# Mutating a minibinder against an ASCH domain protein

The target was an ASCH domain-containing protein from Chloroflexota.

Target sequence: MSRTKVLWVREPALQAILSGRKRVEVRVGYPNIRRLQRGDVLLLNERYPYRIRDIRVYPSHEALLAHEDPHTIAPHLRPEEVLPALRALYPPEKEALGVYALEIEPIEPSTNSQTDEATQ

Starting binder sequence: SEEEEAAEFEEFEREFREARRALERRIAAARAAGVTEEEIEEDDDLSLPEVLQQMREHLLLDFILFRR

All structures and binding changes described here were computed, and none was measured.

## Met55Glu and His58Asn

Glutamate in place of the binder's Met55, together with asparagine in place of His58, was predicted to boost binding. Both positions lay in helix 3. Residue 55 made no lasting target contact in either form, while Asn58, like the histidine, hydrogen-bonded to the target's Arg27 and rested against it. A smaller polar side chain may have fitted better there, but this mutant could not separate the two mutations. Both were carried forward.

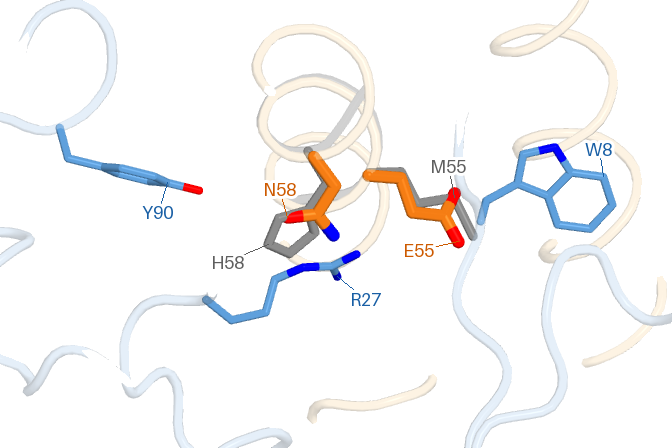
Asparagine in place of His58 and glutamate in place of Met55, with old side chains gray, new ones orange, and target Trp8, Arg27 and Tyr90 blue. Dashes in these pictures mark polar contacts in a single prediction; the text counts only contacts that most of the models share.

## Glu15Gln and Asp44Tyr

With glutamine in place of Glu15 and tyrosine in place of Asp44, predicted binding was far weaker than for the best design so far. The binder's Glu15, in helix 1, had formed a salt bridge with target Arg10, and its loop residue Asp44 another with target Arg35. The mutant could not be placed reliably on the target. Removing negative charges that faced arginines was a plausible cause, as was the bulk of tyrosine.

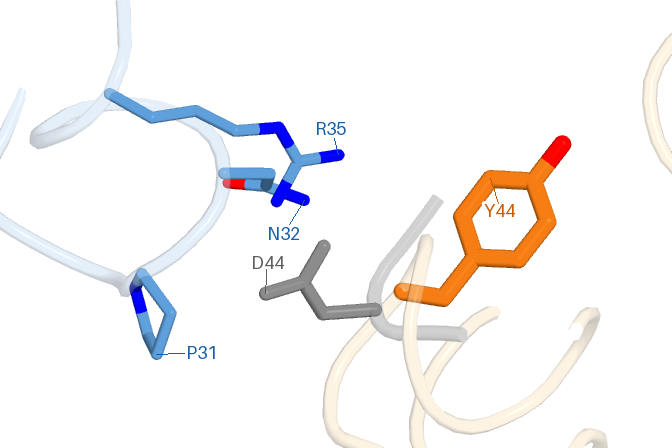
Tyrosine in place of Asp44, overlaid on the earlier design's pose, with target Pro31, Asn32 and Arg35.

## Asp45Trp and Leu61Met

The calculation strongly disfavored tryptophan in place of Asp45 combined with methionine in place of Leu61. In the binder's loop, Asp45 had paired with target Lys5; in helix 3, Leu61 had lain against target Leu86 and Leu89. No dependable binding mode emerged. Exchanging a small acid for a large aromatic ring was the more drastic change, but either mutation could have contributed.

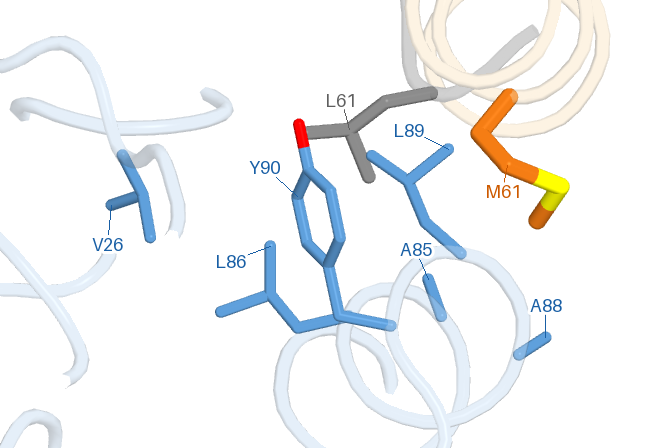
Methionine in place of Leu61, with target residues including Leu86, Leu89 and Tyr90.

## Phe12Trp, Gln54Asp and Asp62Phe

Tryptophan in place of Phe12, aspartate in place of Gln54 and phenylalanine in place of Asp62 were together predicted to be very harmful. The binder's Phe12 had leaned on target Arg10, and its Asp62 had hydrogen-bonded to that arginine's backbone. Binder Gln54 had touched the target's Tyr30 and hydrogen-bonded to its Asn32. Phenylalanine could not supply aspartate's side-chain hydrogen bond, but the mutant's position was too uncertain to show what had mattered most.

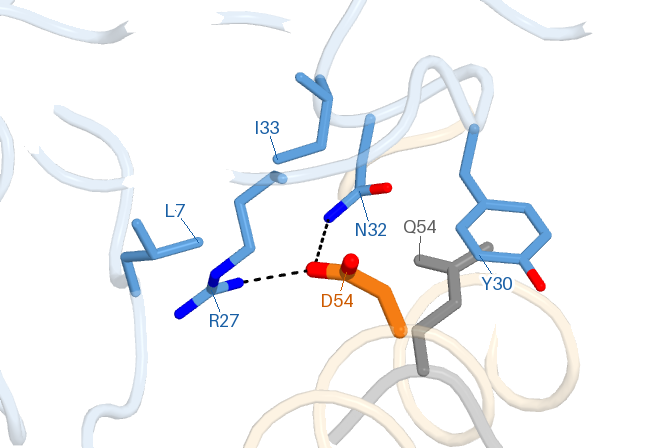
Aspartate in place of Gln54, with target residues including Arg27, Tyr30 and Asn32.

## Arg67Leu

Leucine in place of Arg67, near the binder's C-terminus, was predicted to diminish binding sharply. The arginine had held no stable contact with the target. Leucine grazed target His76, and binder Leu65 gained contact with target Ala85. These small changes did not explain the loss.

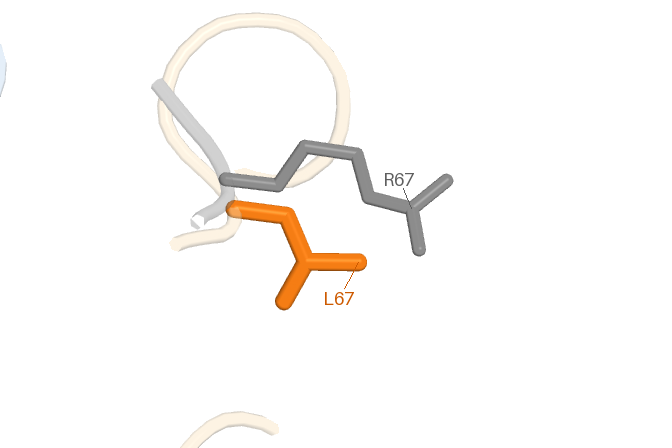
Leucine in place of Arg67, with no target residue near enough to be drawn.

## Asp43Asn

Asparagine in place of Asp43, in the binder's loop, was computed to be highly unfavorable. Aspartate had no steady partner in the best design so far, and asparagine only brushed target Arg35. Binder Leu65 even gained a backbone hydrogen bond to target His76. Since aspartate and asparagine are nearly the same size, the negative charge may have mattered, perhaps through longer-range attraction to the target's Arg35.

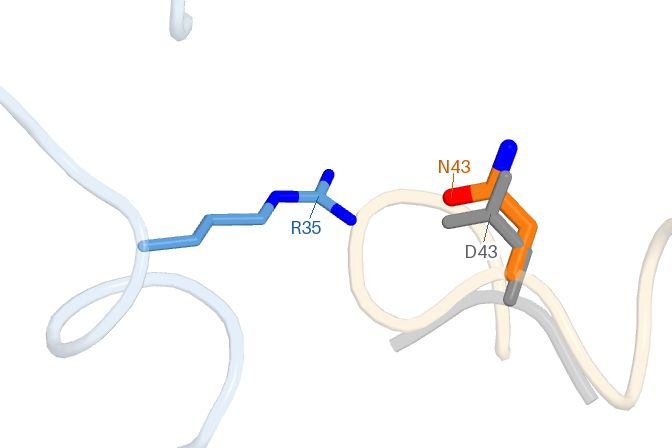
Asparagine in place of Asp43, with target Arg35.

## Leu59Met, Leu61Phe and Phe66Tyr

Predicted binding was much weaker with methionine in place of Leu59, phenylalanine in place of Leu61 and tyrosine in place of Phe66, all in the binder's helix 3. Leu59 had spanned target Trp8, Val9 and Arg10, whereas methionine reached only Arg10. Phe61 still met target Leu86 and Leu89. Tyr66 hydrogen-bonded to the backbone of target Ile73 but left target Ala16, Lys22 and Pro75.

Elsewhere, the binder's Asp44 and Asn58 lost hydrogen bonds, and its Leu60 parted from target Leu89. The disruption could not be assigned to any one mutation.

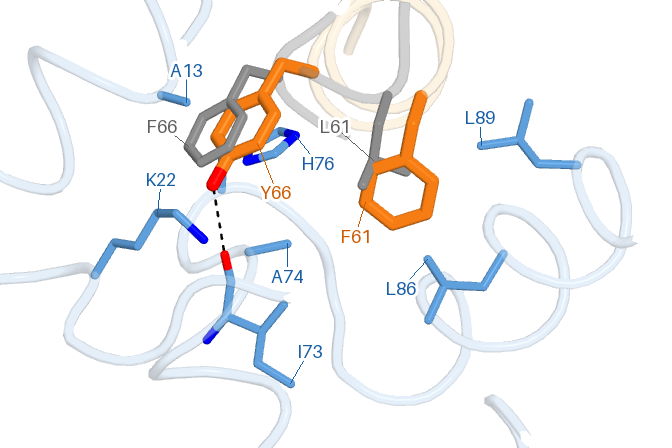
Tyrosine in place of Phe66 and phenylalanine in place of Leu61, with target residues including Ile73, His76, Leu86 and Leu89.

## Glu8Asp, Asp44Pro and Gln53Glu

The calculation favored aspartate in place of Glu8, proline in place of Asp44 and glutamate in place of Gln53. In the binder's helix 1, Asp8 kept the salt bridge to target Arg10 and added a backbone hydrogen bond. Pro44 nestled against target Pro31, Asn32 and Arg35, while its neighbor Asp43 took over the salt bridge to Arg35. Glu53, like the glutamine, only skimmed target Lys94, and binder Glu57 settled against target Tyr30 and Tyr90.

Proline restricts the backbone and may have steadied the loop, although its share of the gain was unknown. All three mutations joined the best design so far.

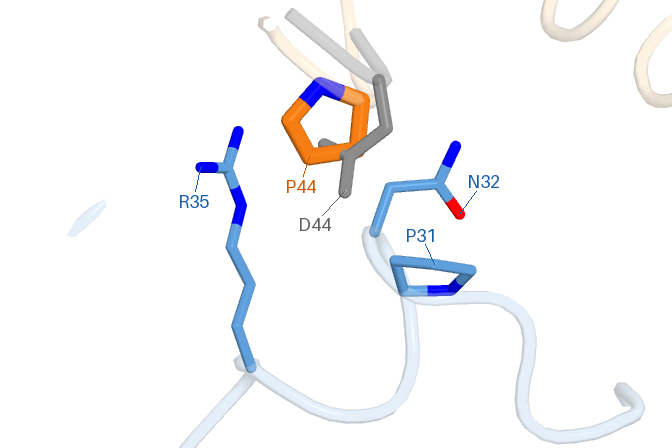
Proline in place of Asp44, with target Pro31, Asn32 and Arg35.

## Phe66Tyr

On its own, tyrosine in place of the binder's Phe66 was predicted to be very harmful. Phenylalanine had sat among target Pro12, Ala13, Ala16, Lys22, Pro75 and His76. Tyrosine again found a hydrogen bond to the backbone of target Ile73, and again gave up target Ala16, Lys22 and Pro75. Accommodating the hydroxyl probably shifted the ring, costing more in nonpolar contact than the hydrogen bond returned.

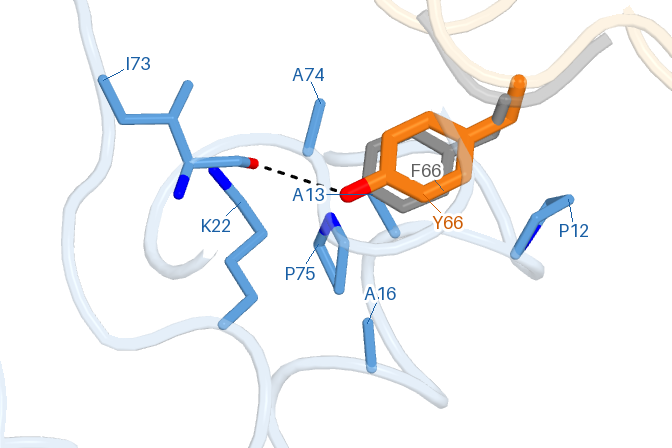
Tyrosine in place of Phe66, with target residues including Pro12, Ala16, Lys22, Ile73 and Pro75.

## Asp8Ala, Phe12Met and Pro44Asp

Alanine in place of Asp8, methionine in place of Phe12 and aspartate in place of Pro44 left predicted binding about the same. The binder's Ala8 lost the salt bridge to target Arg10 but kept the backbone hydrogen bond, and Met12 touched that arginine as phenylalanine had. Binder Asp44 reclaimed target Arg35 from Asp43, and binder Arg68 paired with target Glu81. Gains and losses may have cancelled, and this mutant was not carried forward.

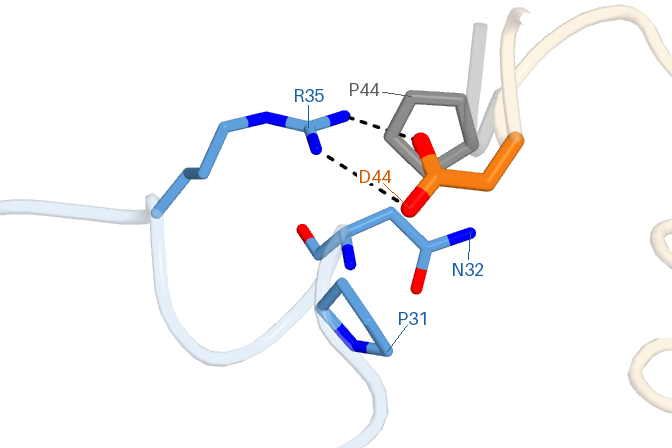
Aspartate in place of Pro44, with target Pro31, Asn32 and Arg35.

## Leu59Arg

Arginine in place of the binder's Leu59 was computed to be strongly unfavorable. Leucine had covered target Trp8, Val9 and Arg10, and the mutant yielded no trustworthy arrangement of the complex. A long, positive side chain was probably hard to bury there, especially beside the target's own arginine.

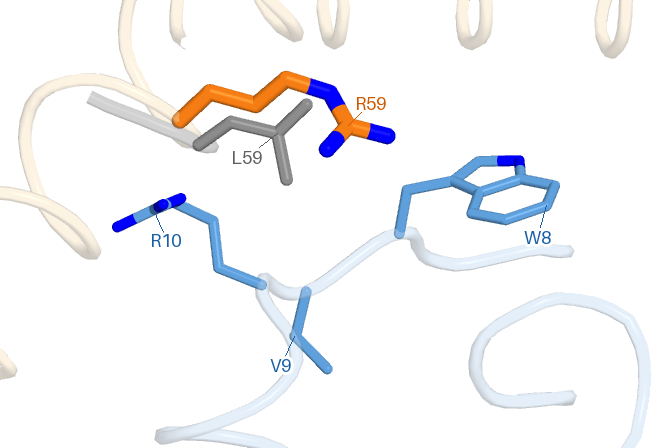
Arginine in place of Leu59, with target Trp8, Val9 and Arg10.

## Asn58His

Histidine in place of Asn58, a return to the binder's starting residue, was predicted to diminish binding. It kept asparagine's contacts with target Arg27 and added a hydrogen bond to target Glu25. However, binder Asp62 lost touch with target Ala13, and binder Phe66 exchanged target Ala16 for Ala74. The larger ring may have nudged helix 3 out of its preferred seat. This isolated reversal suggested that Asn58 had contributed to the first mutant's gain, and asparagine stayed.

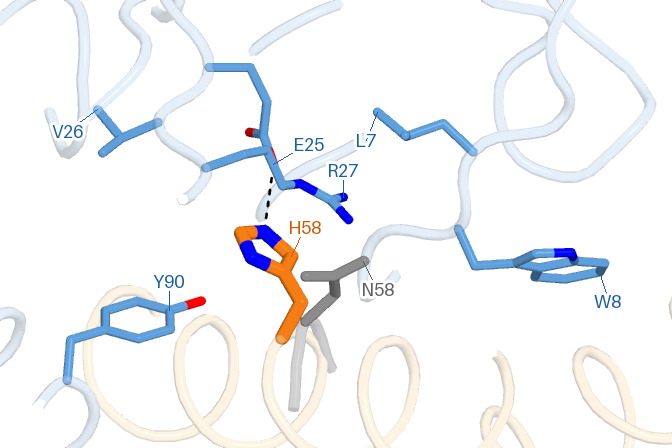
Histidine in place of Asn58, with target residues including Glu25, Arg27 and Tyr90.

## Asp43Tyr

With tyrosine in place of the binder's Asp43, predicted binding was far weaker. The aspartate had by now formed a salt bridge with target Arg35, and the mutant's placement on the target was unresolved. Both a small and a large neutral replacement had thus fared badly, pointing to charge as the likely requirement.

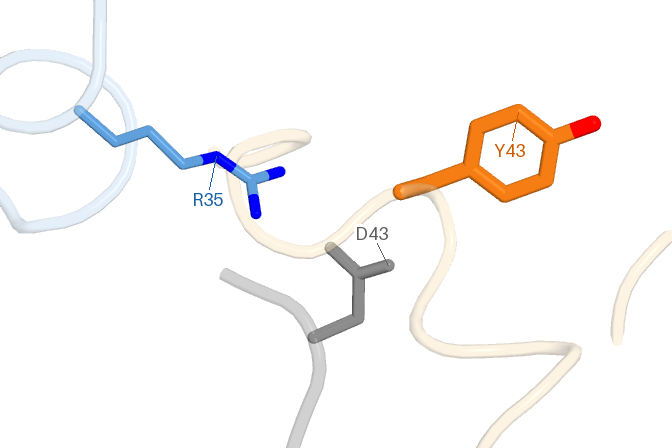
Tyrosine in place of Asp43, overlaid on the earlier design's pose, with target Arg35.

## Ala22Trp and Leu61Trp

Tryptophan in place of both Ala22 and Leu61 was heavily disfavored by the calculation. In the binder's helix 1, Ala22 had touched only target Trp8; tryptophan also reached target Val6 and Glu46, both of which binder Arg26 lost. Binder Trp61 gained the target's Val26 and His61 but left its Leu89, and binder Leu65 separated from target Ala74. The large rings seemed to make their contacts at the expense of existing ones, though neither was tested alone.

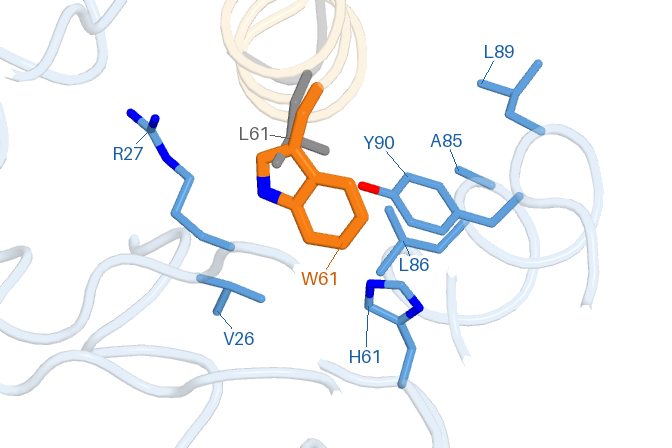
Tryptophan in place of binder Leu61, with target residues including Val26, His61, Leu86, Leu89 and Tyr90.

## Asp62Gly

Glycine in place of Asp62, in the binder's helix 3, was predicted to diminish binding greatly. Despite lying near the like-charged target Glu25, aspartate had hydrogen-bonded to the backbone of target Arg10 and touched target Ala13. Glycine hardly reached that arginine, which also lost its salt bridge with binder Asp8 and its contact with binder Phe12. Asp62 may therefore have organized this whole cluster, and glycine's flexibility may also have loosened the helix.

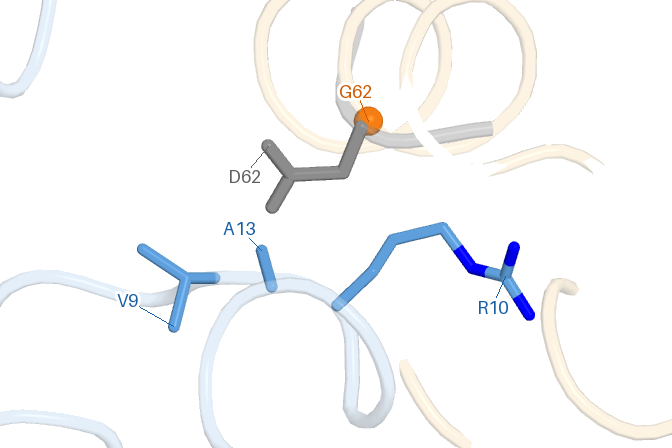
Glycine in place of Asp62, with target Val9, Arg10 and Ala13.

## Phe12Met

Methionine in place of the binder's Phe12, this time alone, was predicted to be helpful and was kept. Both side chains rested on target Arg10, so the contacts offered no clear explanation; flexible methionine may have followed the arginine's contour more closely. The result suggested that the accompanying mutations at positions 8 and 44 had earlier masked this benefit.

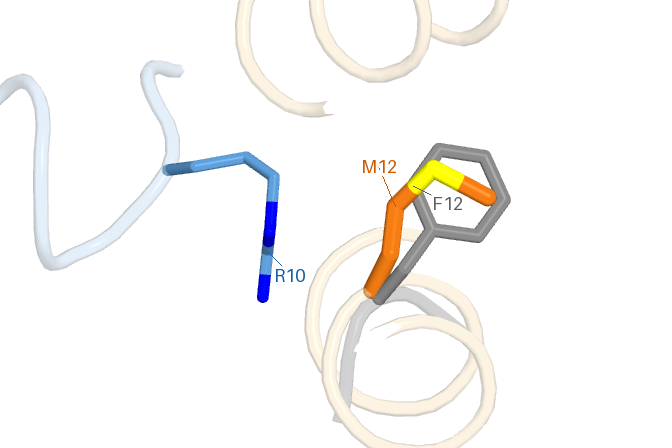
Methionine in place of Phe12, with target Arg10.

## The final design and what the predictions favored

The best design overall carried Asp8, Met12, Pro44, Glu53, Glu55 and Asn58. Its interface was modelled with confidence, and its predicted binding was far stronger than that of the starting binder.

Final binder sequence: SEEEEAADFEEMEREFREARRALERRIAAARAAGVTEEEIEEDPDLSLPEVLEQERENLLLDFILFRR

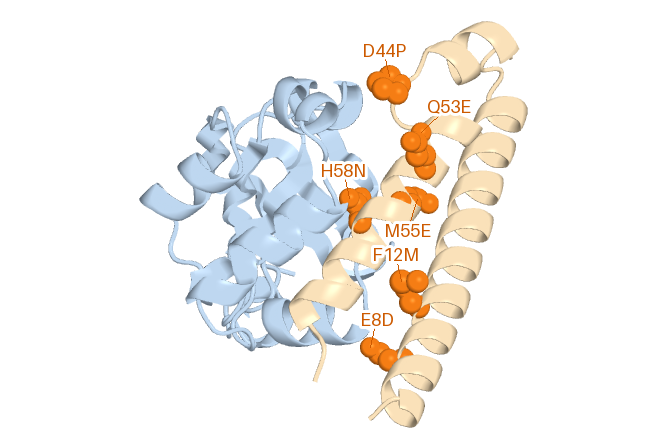
The final complex, with the target pale blue, the binder pale orange and side chains that differ from the start as orange spheres.

The predictions favored a binder that surrounded the target's Arg10, using acids at binder positions 8, 15 and 62 and methionine at 12. Among those acids, Asp62 had the most direct support. They also favored an acidic loop, with Asp43 and Asp45 facing target Arg35 and Lys5, and either proline or aspartate between them, depending on the accompanying mutations.

Along helix 3, the calculation preferred a small polar asparagine at 58 against target Arg27, leucine at 59 over target Trp8 and Val9, and phenylalanine at 66 between target Pro12 and Pro75. Leucine at 61 appeared to suit target Leu86, Leu89 and Tyr90, although it was never changed alone.

The changes to avoid, according to these predictions, were neutralizing Asp43, stripping Asp62 of its side chain, placing arginine at 59, adding a hydroxyl at 66 and putting leucine in place of the seemingly idle Arg67. Every mutant that introduced tryptophan or tyrosine was strongly disfavored, and an extra hydrogen bond was no guarantee of stronger predicted binding.